# Changing a nanobody's interface with a DUF6922 protein

The starting design was a 117-residue nanobody, modelled against a mostly helical face of a DUF6922 domain-containing protein from Cytophagales.

Target sequence: MTAPRPNLSSIAFWDVDMQKLNYNDNARFVIEKIMNYGLWADILEILRFYGHERVKAEVVQARYLKKKTLSFCCAIFDLTPDQFRCYTQQQSNPTPWNY

Starting nanobody: EVQLVESGGGLVQPGRSLTLSCAASGSTSRKNINGWYRQAPGKQRELVAAIVLPFTGYADSVKGRFTISRDNAKNSIYLQMNSLRPEDTALYYCARFFIESDSYQYWGQGTQVTVSS

The two are predicted to dock like this:
């Protein structure tokens, strides 16, 4: 019996072969792609497939979220921007070179 | 736990408008997404519109014509359908997705919308 797969459009996956994608091993990649570039139906599908706790946990660790995506995730998960890796890293000042 | 009852469907001429309503009963979670889906004969069920305030989303085929809204005081969800086309003919379902729960999908029985001259 093969592992279940989410029913997702291809709109966010221009750079990968979705038939070869392991959705369990690559959850963060899939969640980041869909939350940034997916259709609303795709967003609801990953919430169904991964569950709310998994999607919440993975999106706070995403390397990149669009500003609108960050706002959306804050609203649906009751989070603030400070809880997101991508926001915190963008707000950090680089350490001066050599000192 | 949650019952969803749709109303407002019917037979209308192309170009006319129709408002669908979805009354929800039972326990309300603070965080849920509400959606309208439709299924035409011979086609798969498709998302038409979704709402989790303040955010809304629409299928490309209905953008600019349909508007989803929610009245929290009445625990009701609406779909305003303008400029109706024969291609909008379908059984329309109200759905609620509880973000914080394992039992996260609830569906109504559907209301028929038929757009024909």

All structures and outcomes here were computed, and none was measured experimentally. Residues are numbered sequentially along each chain, not by an antibody scheme.

The nanobody's framework Leu47 and CDR2 residues Ala50, Val52 and Phe55 gathered around target Trp40, while its Ile33 and Phe97 rested on target Leu44. In CDR1, Lys31 formed a salt bridge with target Asp78 and a hydrogen bond to the backbone of target Ala75. In CDR3, Ile99 met target His52, Ile76 and Phe77, and the binder's Tyr104 and Gln105 lay against target Arg48.

Each round changed the working design, meaning the best nanobody so far.

## Round 1: Gln105→Tyr

The change was Gln105→Tyr in CDR3, and the predicted verdict was neutral for binding. Tyrosine gave up glutamine's contact with target Arg48. Meanwhile, binder Phe97 picked up target Leu47 and Arg48, and binder Ile99 lost target Phe77. These shifts may have cancelled out, and the change was not kept.

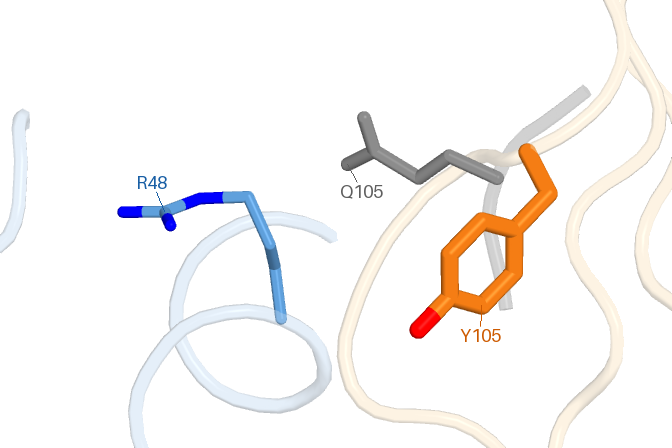
Gln105→Tyr beside target Arg48, with the old side chain gray, the new one orange and the target's residues blue. Here and below, any dashes link polar atoms that lie close in one sampled model; the description keeps to bonds found in a majority of the models.

## Round 2: Ile33→Leu, Gln105→Glu

The binder was altered by Ile33→Leu in CDR1 and Gln105→Glu, and its predicted grip loosened greatly. The original residues had touched target Leu44 and Arg48, respectively. The variant could not be placed reliably on the target, and neither change could be singled out.

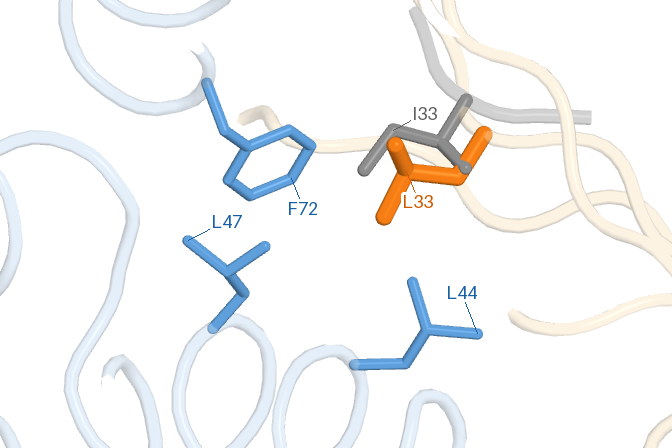
Ile33→Leu with target Leu44, Leu47 and Phe72.

## Round 3: Tyr58→Ile, Glu100→Asn

For Tyr58→Ile in CDR2 with Glu100→Asn in CDR3, the computed call was no real difference. Position 58 lost a faint contact with target Trp40, while position 100 grazed target His52 both before and after. Both seemed peripheral in this pose, and the working design stayed as it was.

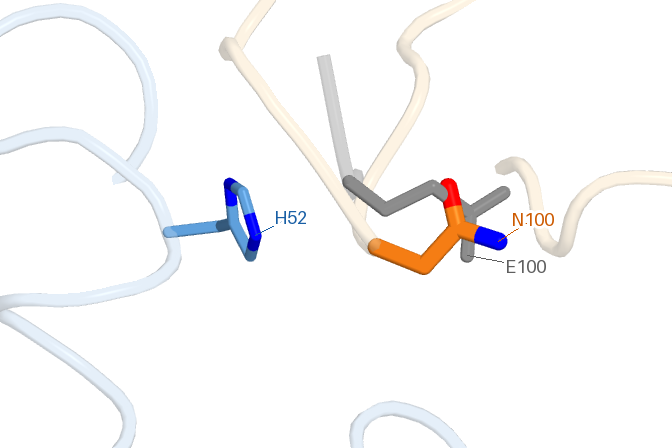
Glu100→Asn with target His52.

## Round 4: Lys31→Val, Glu100→Tyr, Gln105→Asp

Set against the working design, the variant with Lys31→Val, Glu100→Tyr and Gln105→Asp was predicted to bind far more weakly. No dependable pose emerged. Valine cannot reproduce lysine's salt bridge to target Asp78, a plausible cost, although the CDR3 changes may also have contributed.

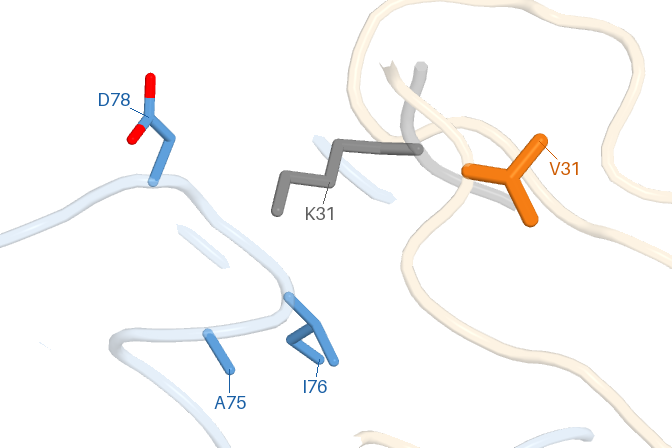
Lys31→Val with target Ala75, Ile76 and Asp78.

## Round 5: Phe55→Arg, Ile99→Ala, Gln105→Leu

Between the working design and the variant with Phe55→Arg, Ile99→Ala and Gln105→Leu, the better predicted binder was by far the working design. The variant's placement was uncertain. Binder Phe55 had lain against target Trp40, Ser71, Phe72 and Ala75. A charge probably suited that largely nonpolar patch poorly, and alanine offered less packing surface at position 99.

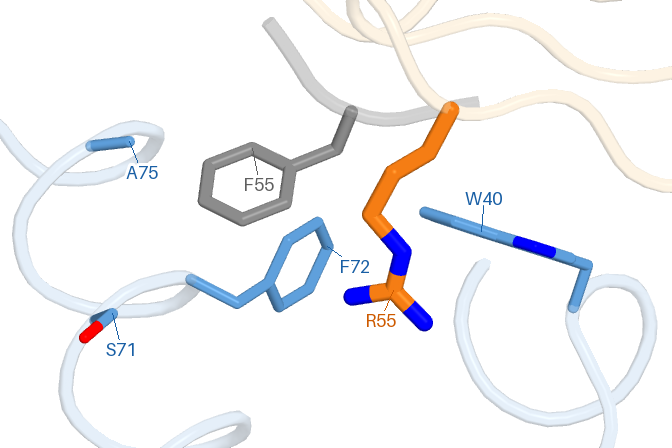
Phe55→Arg with target Trp40, Ser71, Phe72 and Ala75.

## Round 6: Lys31→Ile, Thr56→Asp

The changes were Lys31→Ile and Thr56→Asp, and the predicted verdict was strongly destabilizing for binding. Thr56, in CDR2, had only brushed target Trp40, whereas binder Lys31 had made polar bonds that isoleucine's side chain cannot. Losing those may have mattered, but the variant had no trustworthy pose to inspect.

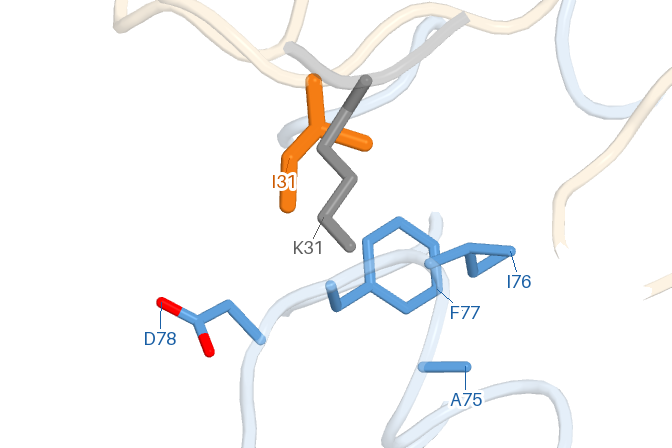
Lys31→Ile with target Ala75, Ile76, Phe77 and Asp78.

## Round 7: Ala50→Val

Altering CDR2 by Ala50→Val loosened the modelled grip. Valine touched target Trp40 as alanine had, but binder Val52 lost its contact with target Ile76. The branched side chain may have taken up room that a close fit required.

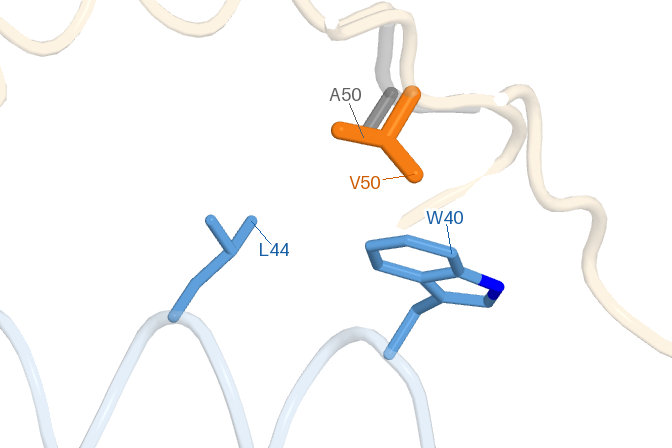
Ala50→Val with target Trp40 and Leu44.

## Round 8: Ser29→Asp, Tyr104→Arg, Gln105→Glu

For Ser29→Asp, Tyr104→Arg and Gln105→Glu together, the computed call was worse. Ser29 in CDR1 had lacked a stable partner, while the other two had rested on target Arg48. Putting arginine beside arginine could have introduced repulsion, though the variant's pose was too uncertain to tell.

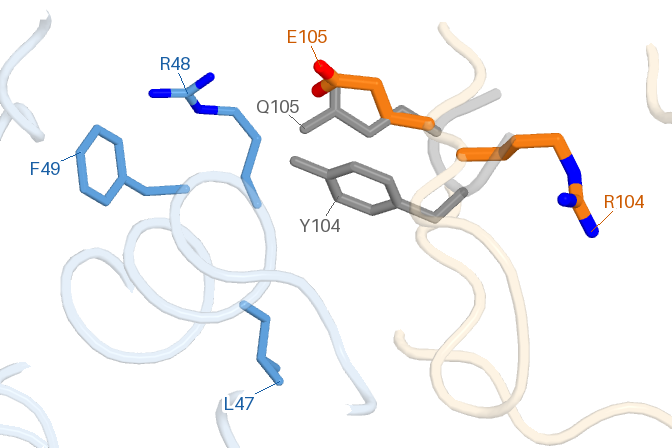
Tyr104→Arg and Gln105→Glu with target Leu47, Arg48 and Phe49.

## Round 9: Thr56→Leu, Ile99→Gln, Tyr104→Asp

Compared with the working design, the variant with Thr56→Leu, Ile99→Gln and Tyr104→Asp was a much weaker predicted binder. It found no convincing placement. Polar glutamine replaced the isoleucine against target His52, Ile76 and Phe77, and aspartate replaced the ring against target Arg48, so lost packing was a possible cause.

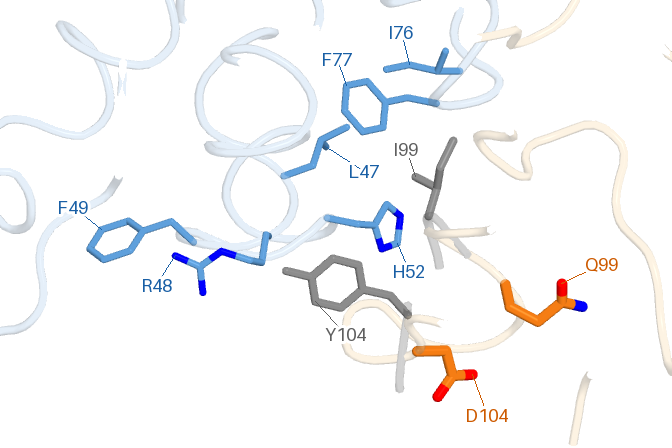
Ile99→Gln and Tyr104→Asp, laid onto the earlier design's pose, with target Leu47, Arg48, Phe49, His52, Ile76 and Phe77.

## Round 10: Phe55→Ile, Tyr104→Val, Gln105→Ile

Of the working design and the variant with Phe55→Ile, Tyr104→Val and Gln105→Ile, the working design was expected to bind far better. The variant's pose was unresolved. Although nonpolar, the smaller branched side chains perhaps could not replace the flat rings that had met target Trp40, Phe72 and Arg48.

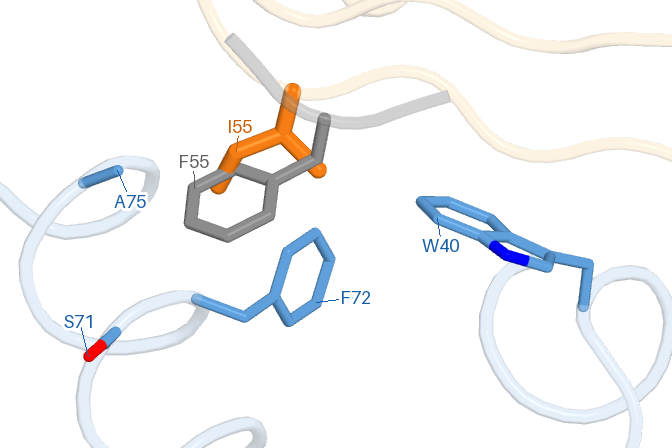
Phe55→Ile with target Trp40, Ser71, Phe72 and Ala75.

## Round 11: Val52→Phe

The change was Val52→Phe in CDR2, and the predicted verdict was stabilizing for binding. Valine had touched target Trp40, Phe72 and Ile76, whereas phenylalanine settled on target Ala75 and Ile76. Binder Phe55 also reached target Lys68, while binder Ile99 stopped packing against target His52 and Phe77. The larger ring may have covered this nonpolar stretch of helix well enough to outweigh the losses. This became the working design.

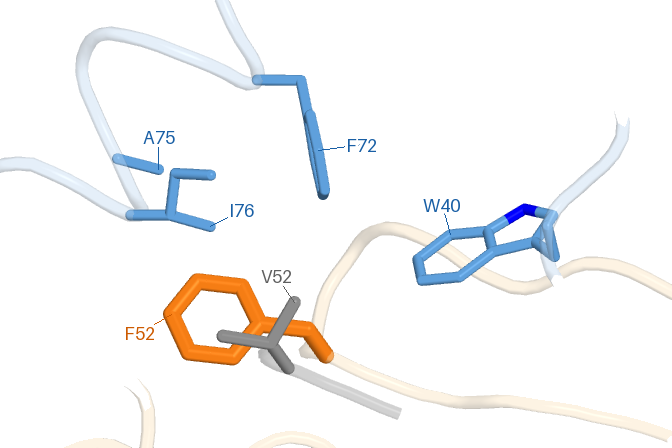
Val52→Phe with target Trp40, Phe72, Ala75 and Ile76.

## Round 12: Glu100→Asp

Altering the binder by Glu100→Asp left its predicted grip about the same. Glutamate had been sitting near the like charge of target Asp78. The shorter, still negative aspartate just grazed target His52, and binder Phe55 lost target Lys68. The change was not kept.

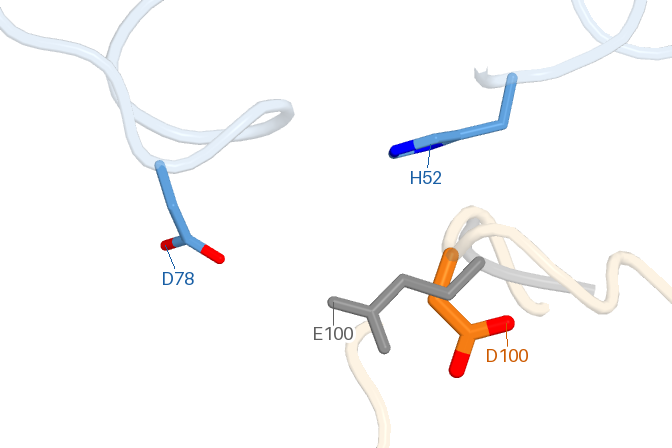
Glu100→Asp with target His52 and Asp78.

## Round 13: Glu100→Arg, Asp102→Ser

For Glu100→Arg with Asp102→Ser, both in CDR3, the computed call was better. Arginine removed the negative charge near target Asp78 and leaned on target His52. Where aspartate had made no lasting contact, serine nestled against target Leu47 and Arg48 and hydrogen-bonded to their backbone.

Binder Phe55 lost target Lys68, and binder Ile99 lost its backbone hydrogen bond to target His52. Better charge matching and the new contacts probably compensated, although neither change was tested alone. Both were carried forward.

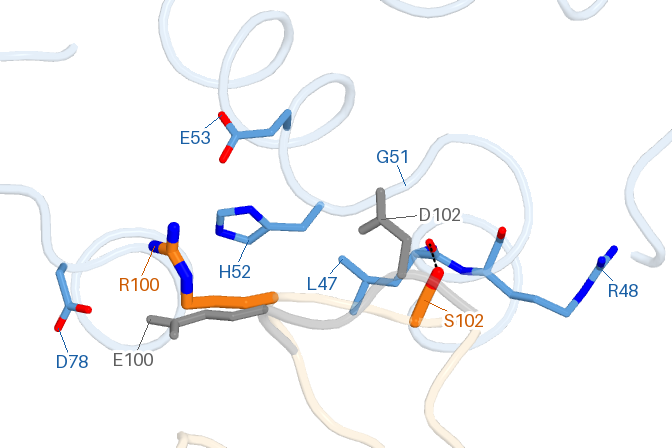
Glu100→Arg and Asp102→Ser with target Leu47, Arg48, Gly51, His52, Glu53 and Asp78.

## Round 14: Ile33→Leu

Set against the working design, the Ile33→Leu variant was a weaker predicted binder. Both side chains touched target Trp40 and Leu44, so the contacts did not explain the drop. Isoleucine branches closer to the backbone, a shape that may have fitted better.

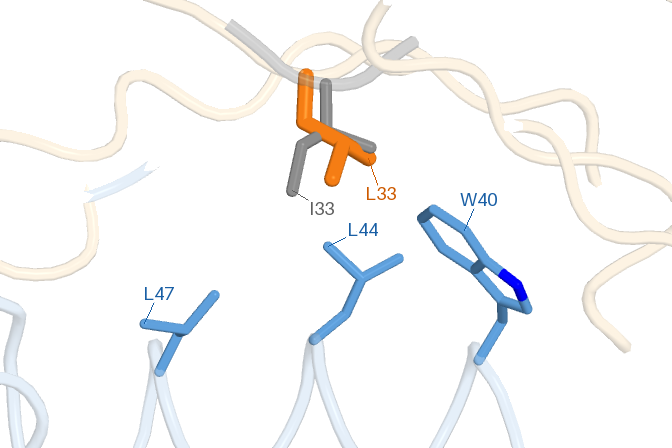
Ile33→Leu with target Trp40, Leu44 and Leu47.

## Round 15: Lys31→Leu

Between the working design and the Lys31→Leu variant, predicted binding heavily favored the working design. The variant could not be positioned with confidence. Leucine's side chain can neither pair with target Asp78 nor hydrogen-bond to the backbone of target Ala75. This lone change suggested that those bonds mattered, in line with rounds 4 and 6.

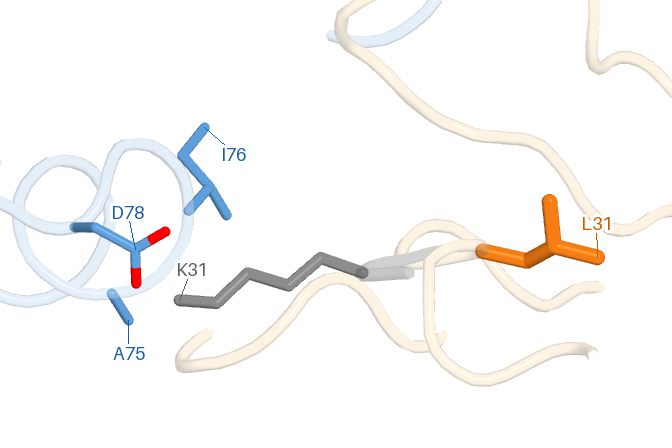
Lys31→Leu, laid onto the earlier design's pose, with target Ala75, Ile76 and Asp78.

## Round 16: Phe97→Leu, Ile99→Thr, Ser102→Arg

The changes were Phe97→Leu, Ile99→Thr and Ser102→Arg, all in CDR3, and the predicted verdict was strongly destabilizing for binding. Leucine still touched target Leu44, and threonine traded packing against target Ile76 for a backbone hydrogen bond to target His52. Arginine kept none of serine's contacts, and binder Ile33 lost target Trp40. These losses probably added up.

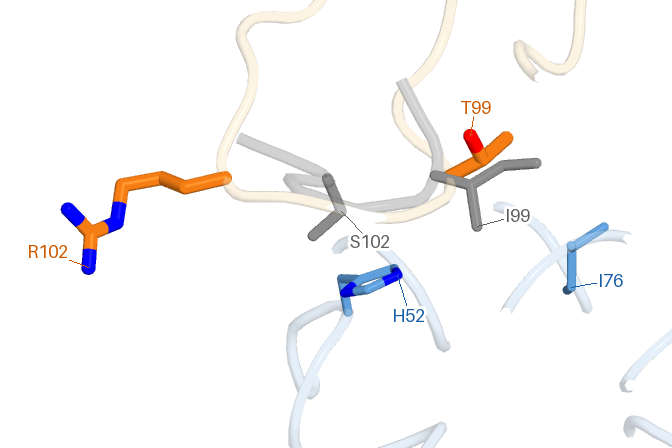
Ser102→Arg and Ile99→Thr with target His52 and Ile76, the old binder laid onto the new pose.

## Round 17: Ile33→Val, Phe55→Tyr, Phe97→Met

The binder was altered by Ile33→Val, Phe55→Tyr and Phe97→Met, and its modelled grip loosened sharply. Valine kept target Leu44 but no longer reached Trp40. Tyrosine kept target Trp40 and Phe72 but lost Ser71. Methionine touched target Leu47 as well as Leu44, apparently too little to make up for the lost packing.

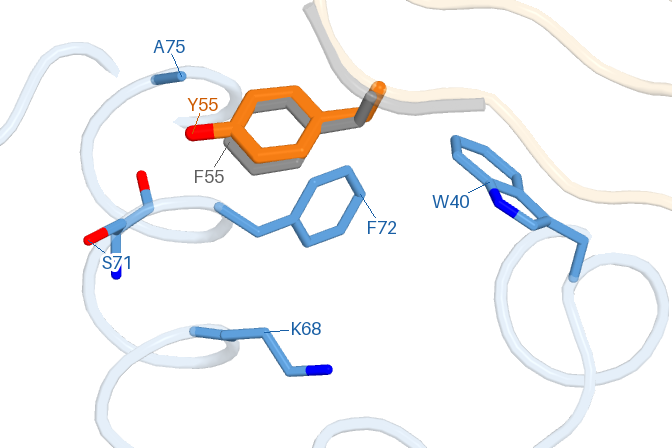
Phe55→Tyr with target Trp40, Lys68, Ser71, Phe72 and Ala75.

## Round 18: Ile33→Tyr

For Ile33→Tyr, the computed call was far worse. No reliable pose was found. Tyrosine's bulky, polar-tipped ring was probably a poor match for the space isoleucine had filled against target Trp40 and Leu44.

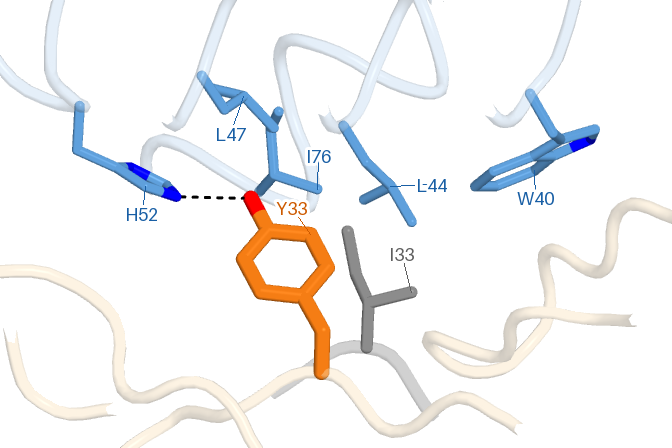
Ile33→Tyr with target Trp40, Leu44, Leu47, His52 and Ile76.

## Round 19: Asn34→Asp, Phe98→Leu, Ser103→Gly

Compared with the working design, the variant with Asn34→Asp in CDR1 and Phe98→Leu and Ser103→Gly in CDR3 was a stronger predicted binder. None of the old residues had held a steady target contact, and among the new ones only glycine brushed target Arg48. However, binder Phe97 gained packing against target Arg48, as did binder Ile99 against target His52. The benefit may have come indirectly, through loop shape, and could not be assigned to any one change. All three were kept.

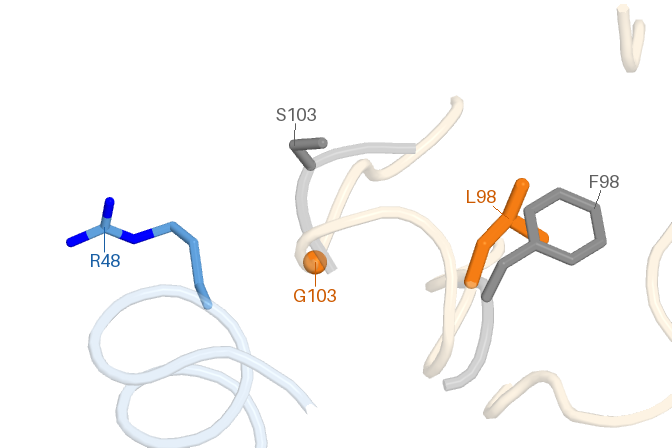
Ser103→Gly and Phe98→Leu with target Arg48.

## The resulting design

The best design overall came from round 19 and carried Asn34→Asp, Val52→Phe, Phe98→Leu, Glu100→Arg, Asp102→Ser and Ser103→Gly. It was predicted to bind far better than the starting nanobody. In its confidently modelled interface, binder Arg100 formed a salt bridge with target Asp78, while binder Ser102 was no longer among the main contacts.

Final nanobody: EVQLVESGGGLVQPGRSLTLSCAASGSTSRKNIDGWYRQAPGKQRELVAAIFLPFTGYADSVKGRFTISRDNAKNSIYLQMNSLRPEDTALYYCARFLIRSSGYQYWGQGTQVTVSS

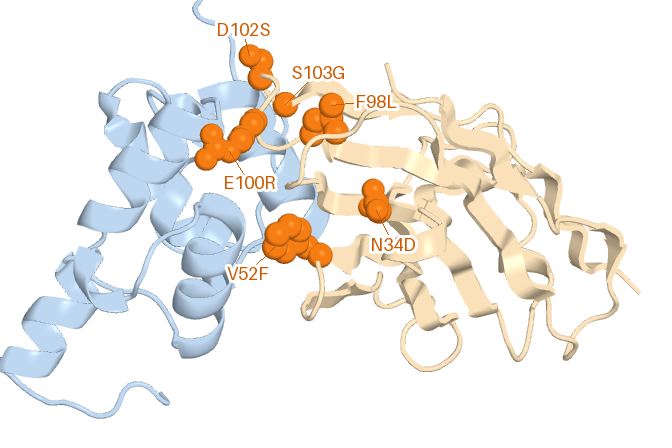
The whole final complex, with the target pale blue, the binder pale orange and side chains that differ from the start as orange spheres.

## What this target wants from a binder

The predictions favor closely fitted nonpolar side chains over target Trp40, Leu44, Phe72, Ala75 and Ile76. The binder supplied them with aliphatic Ile33, Leu47 and Ile99, a small Ala50, and phenylalanine rings at 52, 55 and 97. Single changes supported the choices at 33, 50 and 52, while the others rested on contacts or combined changes.

Near target Asp78, the predictions favor positive charge, most clearly binder Lys31. Binder Arg100 was favored together with Ser102, and Asp34, Leu98 and Gly103 as a group.

They argue against replacing binder Lys31 with a nonpolar residue, enlarging Ala50 to valine or reshaping Ile33, even to leucine. Every combination that replaced binder Phe55 or Ile99 also fared far worse, so both look worth preserving.